Antibody Fv Variants Against an Actinomycetota Polyketide Cyclase

The target was the polyketide cyclase / dehydrase and lipid transport protein from Actinomycetota.

Target sequence (residues cited without a prefix): MEKIRAEIVDTGIELFYKTQLDIKAPAKVIFDLIADPKNHQKIDGSGMLKGELKAPDRLYLGASFGMKMKYVIPYIIKNHVVEFEENKSLAWRHLMHNVWRYELVELDPRTTRVIQTWDGRKARSKWWVSDSYQWVPRAMAKTLVRLKEMAEKQVS

Starting Fv (heavy chain H: and light chain L:, each numbered sequentially): VH: EVQLVQSGAEVKKPGASVKVSCKASGYDDHVGPTHWVRQAPGQGLEWIGGILVAYEKRVYRRKFQGRVTMTADTSTSTVYMELSSLRSEDTAVYYCAREGEVPGFLVWGQGTLVTVSS VL: DVQVTQSPSSLSASVGDRVTITCRSSQSLLDDSGNNTLSWYLHKPGKAPQLLIYEASNRASGVPDRFSGSGSGTDFTLTISSLQPEDFATYYCMQDLQLPLTFGQGTKVEIK

Here is the predicted structure of the unmutated complex.
């Protein structure tokens, strides 16, 4: 069994977390997985995401999509796509203005470096996310591993 | 559109506790923080604390730390504030308020009068 | 703690008057994004407070355009361009740059 671990990159910046993983798939395959909200639960490394709500079949710049969440108790979060460049980048935020972002760098036709960031530097009322360092980097790292598994299975 | 409806007035003796409810009606995403603000007679508004249900995160003003507890029941869309070891100076109208898409306390409950007297 | 202080504590004015209320903070209220973390509220006896202005200068939805906010950093002003009978109330500024969230002491506006 291969141990697959995403890199948690020390940014040196509070409320800004970065992980990355090289995935043996073209950027298009990986991007299409992320751009489909139905896949978000399948790759979610936090264990909190339980499904989508009122989401389009495929994301696009300015799209809104809901996420059904459960941490201690169930709740709904609404996201807005703020960055969308086909096969290169995709980002969304919710009302607290934290930004989840994917960046894809195609290293060669069969291998893509996937970089995921969580940006809380523009968060409204940072005291609500002061504990994010305890769980966000690990959740993102797990998400990238699951994304790798899903993407590489598609191109196998 | 969310409306906040609070529980009714309470009369308590010093040393007792009070638990005020704040129920959201209409669509409620549970993401926005809920705050509690009080106004004692003849006084201004005083922030007590807040709860962000989505992250199970609570923040309390230092003077209330240890006496206040904020909880939520998402099945009923209700947030609670419990204040213990009541004193006469805790007599006030207690408001819940919800942040929305913009900063600030956009939606407020109608207020709950809590009277503490011997 | 960040302190916000209002001036005046009270005022009397007639319907139609231009009214200004100031709010001064003990430190700059600009956040890391350059937004002023100051809001204004209207509070009438027996009613819940009502948000008027957020981020120093933005009117909340449904607030009449006679209400405007200005200022940045440490000095802020709420202006009522033409006072109406329903504007009799106490007005509060509030900062949300850092905990604890703090309100000004309030400015009572009385109609002559």
């Amino acid at each position: 069994m291969e141990k697959i671990r995403a890199e948690i990159v020390d940014t040196g910046i509070e409320l800004f977390y970065k992980t990355q993983l090289d995935i043996k798939a073209p950027a298009k395959v990986i991007f299409d997985l992320i751009a489909d909200p139905k896949n978000h639960q399948k790759i979610d490394g936090s264990g909190m995401l339980k499904g989508e709500l009122k989401a389009p079949d495929r994301l696009y710049l300015g799209a809104s999509f809901g996420m059904k969440m459960k941490y201690v108790i169930p709740y709904i979060i609404k996201n807005h796509v703020v960055e969308f460049e086909e096969n290169k980048s995709l980002a969304w935020r919710h009302l607290m203005h934290n930004v989840w972002r994917y960046e894809l760098v195609e290293l060669d036709p069969r291998t893509t470096r996937v970089i995921q960031t969580w940006d809380g530097r523009k968060a409204r009322s940072k005291w609500w996310v002061s504990d994010s360092y305890q769980w966000v980097p690990r959740a993102m790292a797990k998400t990238l591993v699951r994304l790798k598994e899903m993407a590489e299975k598609q191109v196998s | 559109e969310v409306q906040l409806v609070q529980s009714g007035a309470e009369v308590k003796k010093p040393g007792a506790s009070v638990k005020v409810s704040c129920k959201a009606s209409g669509y409620d995403d549970h993401v926005g923080p809920t705050h509690w603000v009080r106004q004692a007679p003849g006084q201004g508004l005083e922030w007590i604390g807040g709860i962000l249900v989505a992250y199970e995160k609570r923040v309390y003003r230092r003077k209330f730390q240890g006496r206040v507890t904020m909880t939520a029941d998402t099945s009923t869309s209700t947030v609670y504030m419990e204040l213990s070891s009541l004193r006469s100076e805790d007599t006030a109208v207690y408001y819940c308020a919800r942040e929305g898409e913009v900063p600030g306390f956009l939606v407020w409950g109608q207020g709950t009068l809590v009277t503490v007297s011997s | 703690d960040v302190q916000v202080t209002q001036s005046p504590s009270s005022l009397s004015a007639s319907v139609g008057d231009r009214v200004t209320i100031t709010c001064r903070s003990s430190q700059s209220l600009l956040d890391d994004s350059g937004n002023n973390t100051l809001s204004w509220y209207l509070h009438k006896p027996g009613k819940a407070p009502q948000l008027l202005i957020y981020e120093a200068s933005n009117r909340a939805s449904g607030v009449p355009d006679r209400f405007s906010g200005s200022g940045s950093g440490t000095d802020f002003t709420l202006t009522i361009s033409s006072l109406q009978p329903e504007d009799f109330a106490t007005y509060y500024c509030m900062q949300d740059l850092q905990l604890p969230l703090t309100f000004g002491q309030g400015t009572k506006v009385e109609i002559k």

All structures were computed rather than measured, so every effect on binding should be read as a prediction.

1. The first design combined H:V31W and H:G32A in CDR-H1, and its predicted affinity was far higher than that of the starting Fv. H:Val31 and H:Gly32 had only grazed Ile76 and Leu95, respectively, whereas H:Trp31 lay against Ile77 and His94, and H:Ala32 against Leu95. H:Tyr27 also engaged the strand from Ile76 to Lys78. Better coverage of this largely nonpolar patch probably helped, although neither substitution could be credited alone. This design became the current lead.

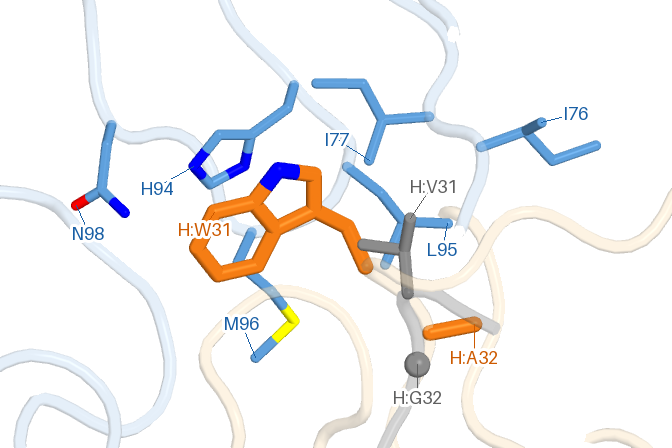
H:V31W and H:G32A near Ile76, Ile77, His94 and Leu95, with old side chains in gray, new ones in orange and target residues in blue. In every panel, a dashed line is a polar contact in that particular model; only those that persist from model to model count as bonds in the text.

2. With H:L52N in CDR-H2, computed binding went down. Both leucine and asparagine rested against Trp128, although an amide offers an indole less nonpolar surface. H:Tyr55 and H:Lys57 gained hydrogen bonds, but CDR-H1 lost contacts with Ile76 and Ile77, which may have outweighed them. The current lead was retained.

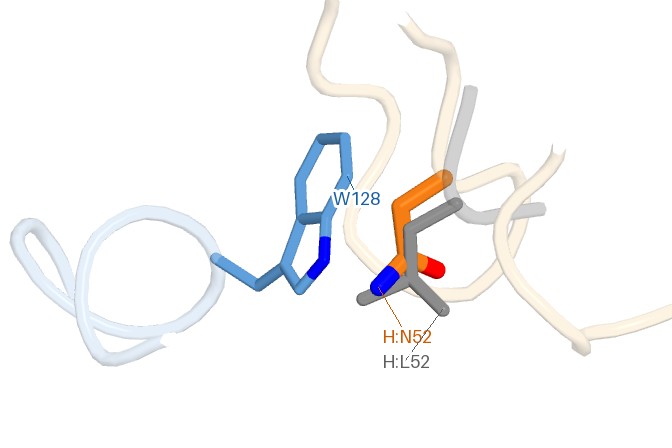
H:L52N beside Trp128.

3. Pairing H:W31A with H:L52N gave a design that ranked higher than the current lead. H:Ala31 still reached Ile77 and His94, H:Asn52 kept the Trp128 contact, and H:Tyr55 formed hydrogen bonds to His94 and Asn98. Since only position H:31 distinguished this design from design 2, alanine was preferable to tryptophan alongside H:Asn52, perhaps because it let the two loops settle together. Both substitutions were carried forward.

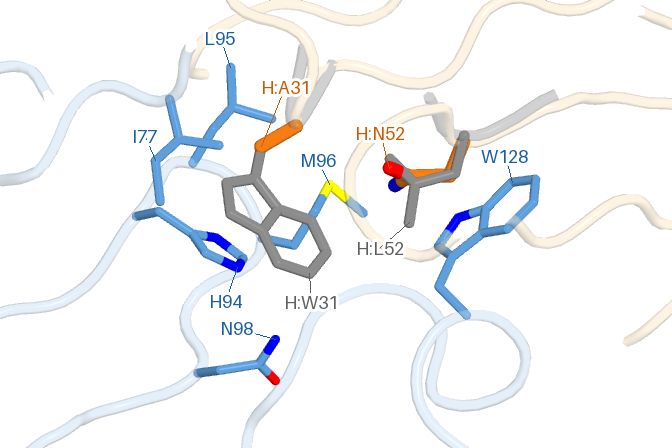
H:W31A and H:L52N with Ile77, His94, Asn98 and Trp128.

4. The CDR-L3 substitutions L:D96N and L:L101D were computed to be strongly unfavorable and were not kept. L:Leu101 had packed against Trp127 and L:Asp96 had brushed it, but neither replacement held a steady target contact. Exchanging leucine for a carboxylate beside an aromatic ring was the likelier cause, though the two changes were not separated.

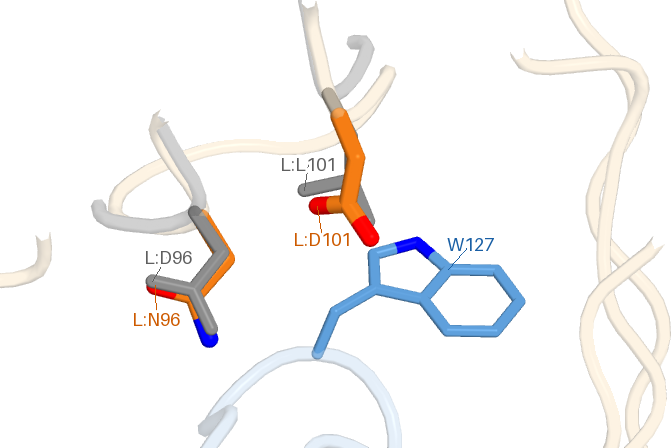
L:D96N and L:L101D near Trp127.

5. H:I51L in CDR-H2 left predicted affinity essentially unchanged. Either isomer made only glancing contact with Trp128, consistent with a conservative exchange at a position contributing little to the interface. The current lead kept H:Ile51.

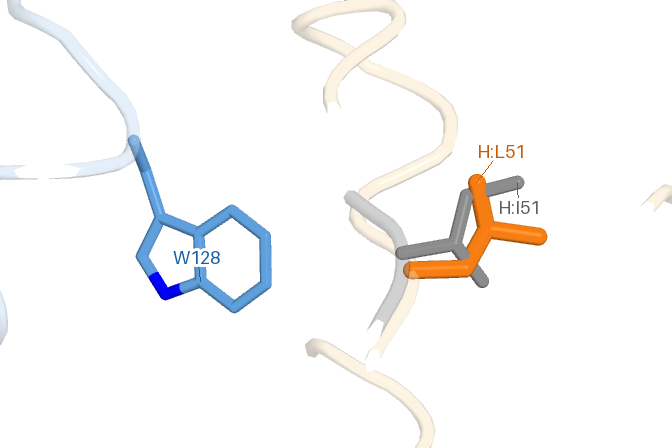
H:I51L near Trp128.

6. The predicted effect of H:G100W in CDR-H3 was strongly negative. The backbone of H:Gly100 had hydrogen-bonded to Arg124, whereas tryptophan merely skimmed Leu95, and the salt bridge from H:Glu99 to Arg124 also disappeared. The bulky residue probably disturbed the loop shape that held the arginine, and glycine was retained.

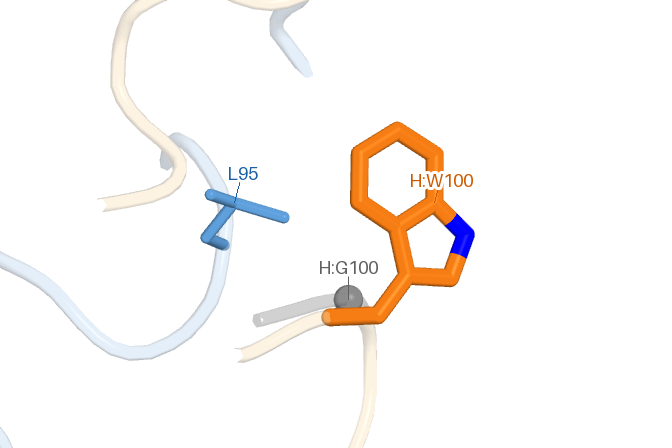
H:G100W beside Leu95.

7. A design carrying H:A54V in CDR-H2 and H:E101L in CDR-H3 ranked far lower and was set aside. H:Glu101 had made a salt bridge with Arg93, a hydrogen bond to His80 and a backbone hydrogen bond to Arg124, none of which leucine preserved. H:Val54 still touched Tyr75 but lacked alanine's backbone hydrogen bond to it and its contact with Ile77. Either set of losses could have explained the decline.

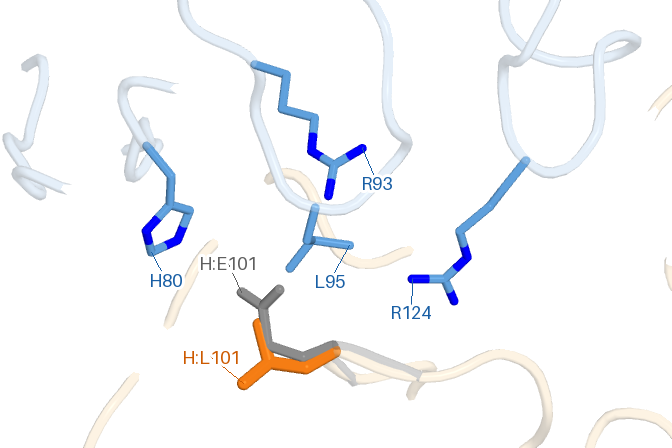
H:E101L with His80, Arg93, Leu95 and Arg124.

8. Computed binding went down sharply with H:Y55K in CDR-H2 and L:L99V in CDR-L3. H:Tyr55 had hydrogen-bonded to His94 and Asn98 while packing against His94, Trp128 and Val129; the flexible lysine made only marginal contacts. L:Val99 stayed against Trp127 as leucine had, so loss of the tyrosine ring and hydroxyl seemed the more probable cause. Neither substitution was adopted.

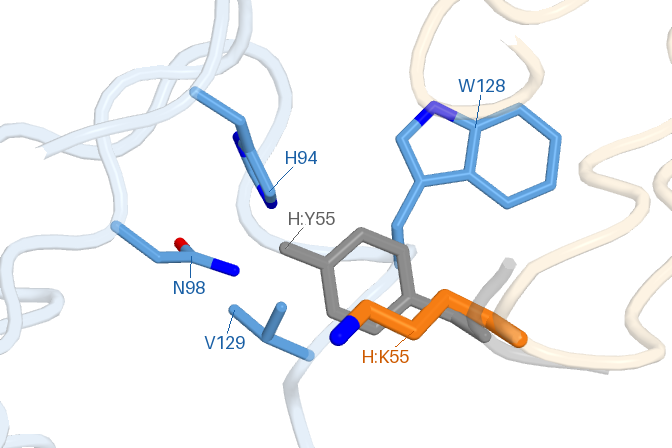
H:Y55K with His94, Asn98, Trp128 and Val129.

9. Predicted affinity was much lower for H:G50N in CDR-H2, which was discarded. Asparagine packed against Trp128, which glycine had scarcely reached, but the hydrogen bonds from H:Ala54 to Tyr75 and from H:Lys57 to Ser130 were lost. Making room for a side chain here may have displaced the rest of the loop.

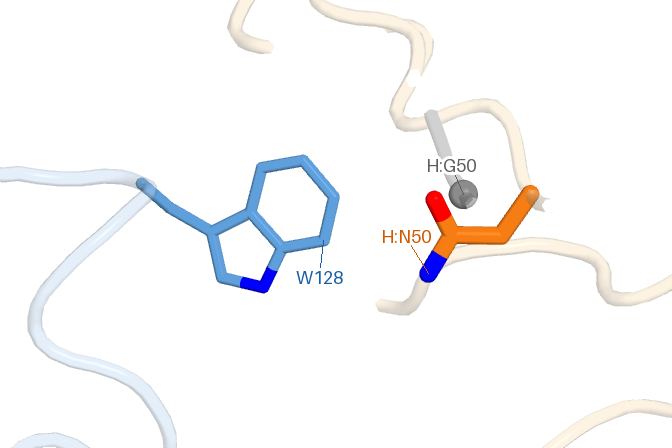
H:G50N beside Trp128.

10. Together, H:E99Y and H:P103E in CDR-H3 had a large negative predicted effect. H:Tyr99 gave up the salt bridge to Arg124 and only brushed Leu95 and Ser125. H:Glu103 formed its own bridge to Arg124, which proline had touched lightly, but H:Val102 lost its backbone hydrogen bond to that arginine. Relocating the charge apparently could not replace the original arrangement, and the current lead stood.

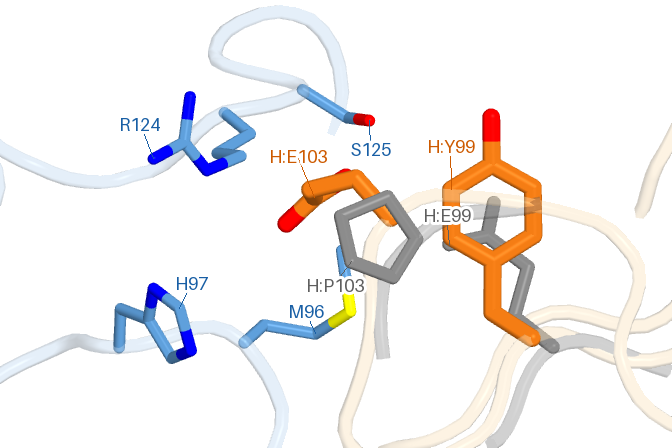
H:E99Y and H:P103E with Met96, His97, Arg124 and Ser125.

11. H:D28T in CDR-H1 was computed to be favorable. Aspartate and threonine each barely reached Ile76, so direct contacts did not explain the gain. Elsewhere, H:Tyr55 gained packing against Met96, H:Glu101 against Leu95 and H:Pro103 against Arg124, while other contacts loosened, including that of H:Ala32 with Leu95. This design became the current lead.

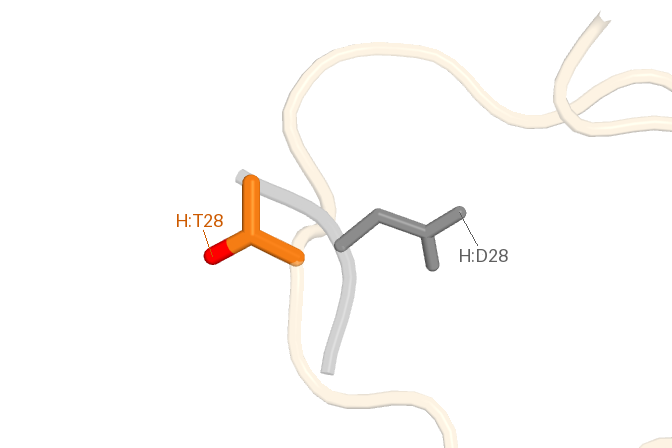
H:D28T, with no target residue close enough to be drawn.

12. The CDR-H2 pair H:N52I and H:A54W ranked far below the current lead and was dropped. Isoleucine preserved the Trp128 contact. H:Trp54 spread across Tyr75, Ile77, His94 and Val129, but the backbone hydrogen bond to Tyr75 vanished, as did the bonds from H:Tyr55 to His94 and Asn98. The indole may have crowded its neighbor, adding surface at the expense of well-placed polar contacts.

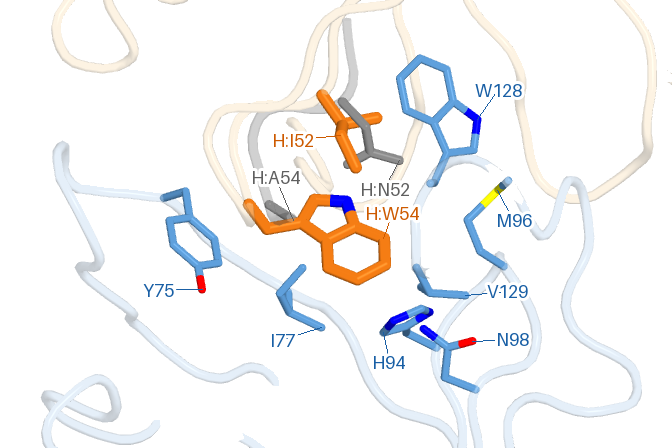
H:N52I and H:A54W with Tyr75, Ile77, His94, Trp128 and Val129.

13. With H:A32Y in CDR-H1, predicted affinity was far lower. Tyrosine packed against Leu95, which alanine only grazed in the current lead, yet H:Asp29 left Lys78, H:Val59 left Trp127 and the framework residue H:Thr74 lost its packing with Pro74. These scattered losses suggested that the large ring shifted the Fv on the target. Alanine was kept.

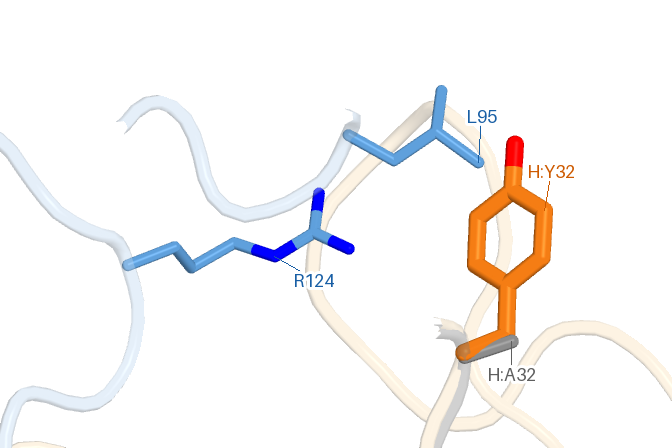
H:A32Y near Leu95 and Arg124.

14. H:A31L in CDR-H1 had a negative predicted effect and was not carried forward. Leucine extended alanine's contact with Ile77 to His94, Leu95 and Met96, but H:Tyr55 lost Met96, H:Asp29 lost Lys78 and H:Val59 lost Trp127. As in designs 2 and 3, the smaller residue appeared to fit better when H:Asn52 was present.

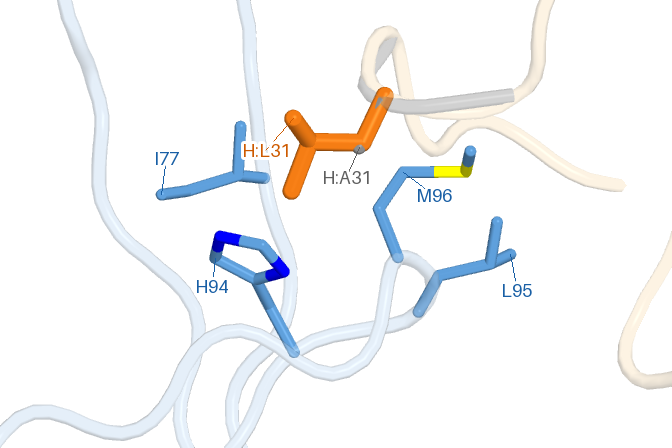
H:A31L with Ile77, His94, Leu95 and Met96.

15. Computed binding went down steeply with H:H30M in CDR-H1, leaving the current lead in place. Methionine retained the Tyr75 contact and the backbone pairing with Ile76, but lost histidine's packing against Ile76 and its side-chain hydrogen bond to that residue's backbone. A thioether is a poor hydrogen-bonding partner, which plausibly made it less suited to this strand.

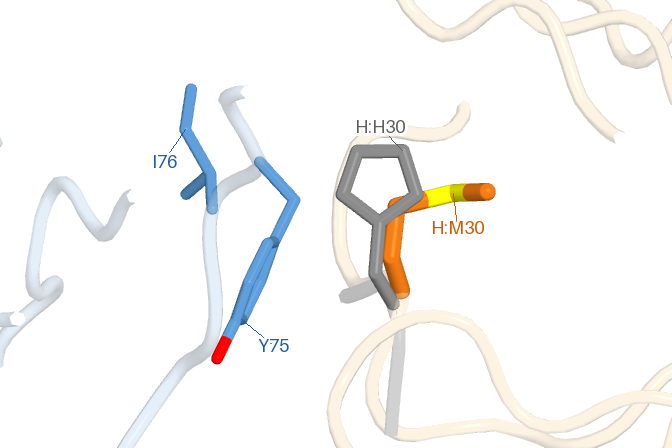
H:H30M beside Tyr75 and Ile76.

Design 11 was the best overall, carrying H:D28T, H:V31A, H:G32A and H:L52N, with predicted affinity far higher than that of the starting Fv.

Its sequence was: VH: EVQLVQSGAEVKKPGASVKVSCKASGYTDHAAPTHWVRQAPGQGLEWIGGINVAYEKRVYRRKFQGRVTMTADTSTSTVYMELSSLRSEDTAVYYCAREGEVPGFLVWGQGTLVTVSS VL: DVQVTQSPSSLSASVGDRVTITCRSSQSLLDDSGNNTLSWYLHKPGKAPQLLIYEASNRASGVPDRFSGSGSGTDFTLTISSLQPEDFATYYCMQDLQLPLTFGQGTKVEIK

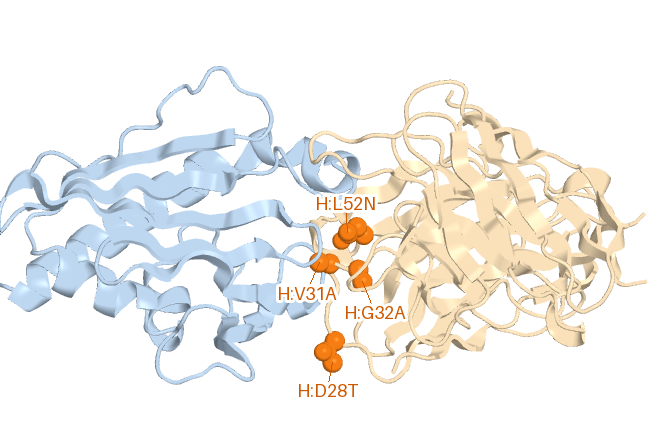
The final complex, with the target in pale blue, the binder in pale orange and side chains that differ from the start as orange spheres.

The predictions favored a binder that engaged three regions of the target. Along the strand containing Tyr75 and Ile76, they favored a hydrogen-bonding histidine at H:30 and small side chains at H:31, H:32 and H:54, with threonine preferred to aspartate at H:28. Around Trp127 and Trp128, they favored nonpolar packing from H:Pro33, H:Val59, L:Leu99 and L:Leu101, with H:Tyr55 bonding to His94 and Asn98 and flanking salt bridges from H:Lys57 to Asp131 and L:Asp32 to Lys126. At Arg124, they favored the acidic, compact run of H:Glu99, H:Gly100 and H:Glu101. They disfavored replacing the glycines at H:50 and H:100 with larger residues or placing a ring at H:32. On the less direct evidence of paired substitutions, they also disfavored bulk at H:54, charge at H:55 or L:101, and removal of the CDR-H3 glutamates. Extra local packing was generally a poor trade when it cost established hydrogen bonds.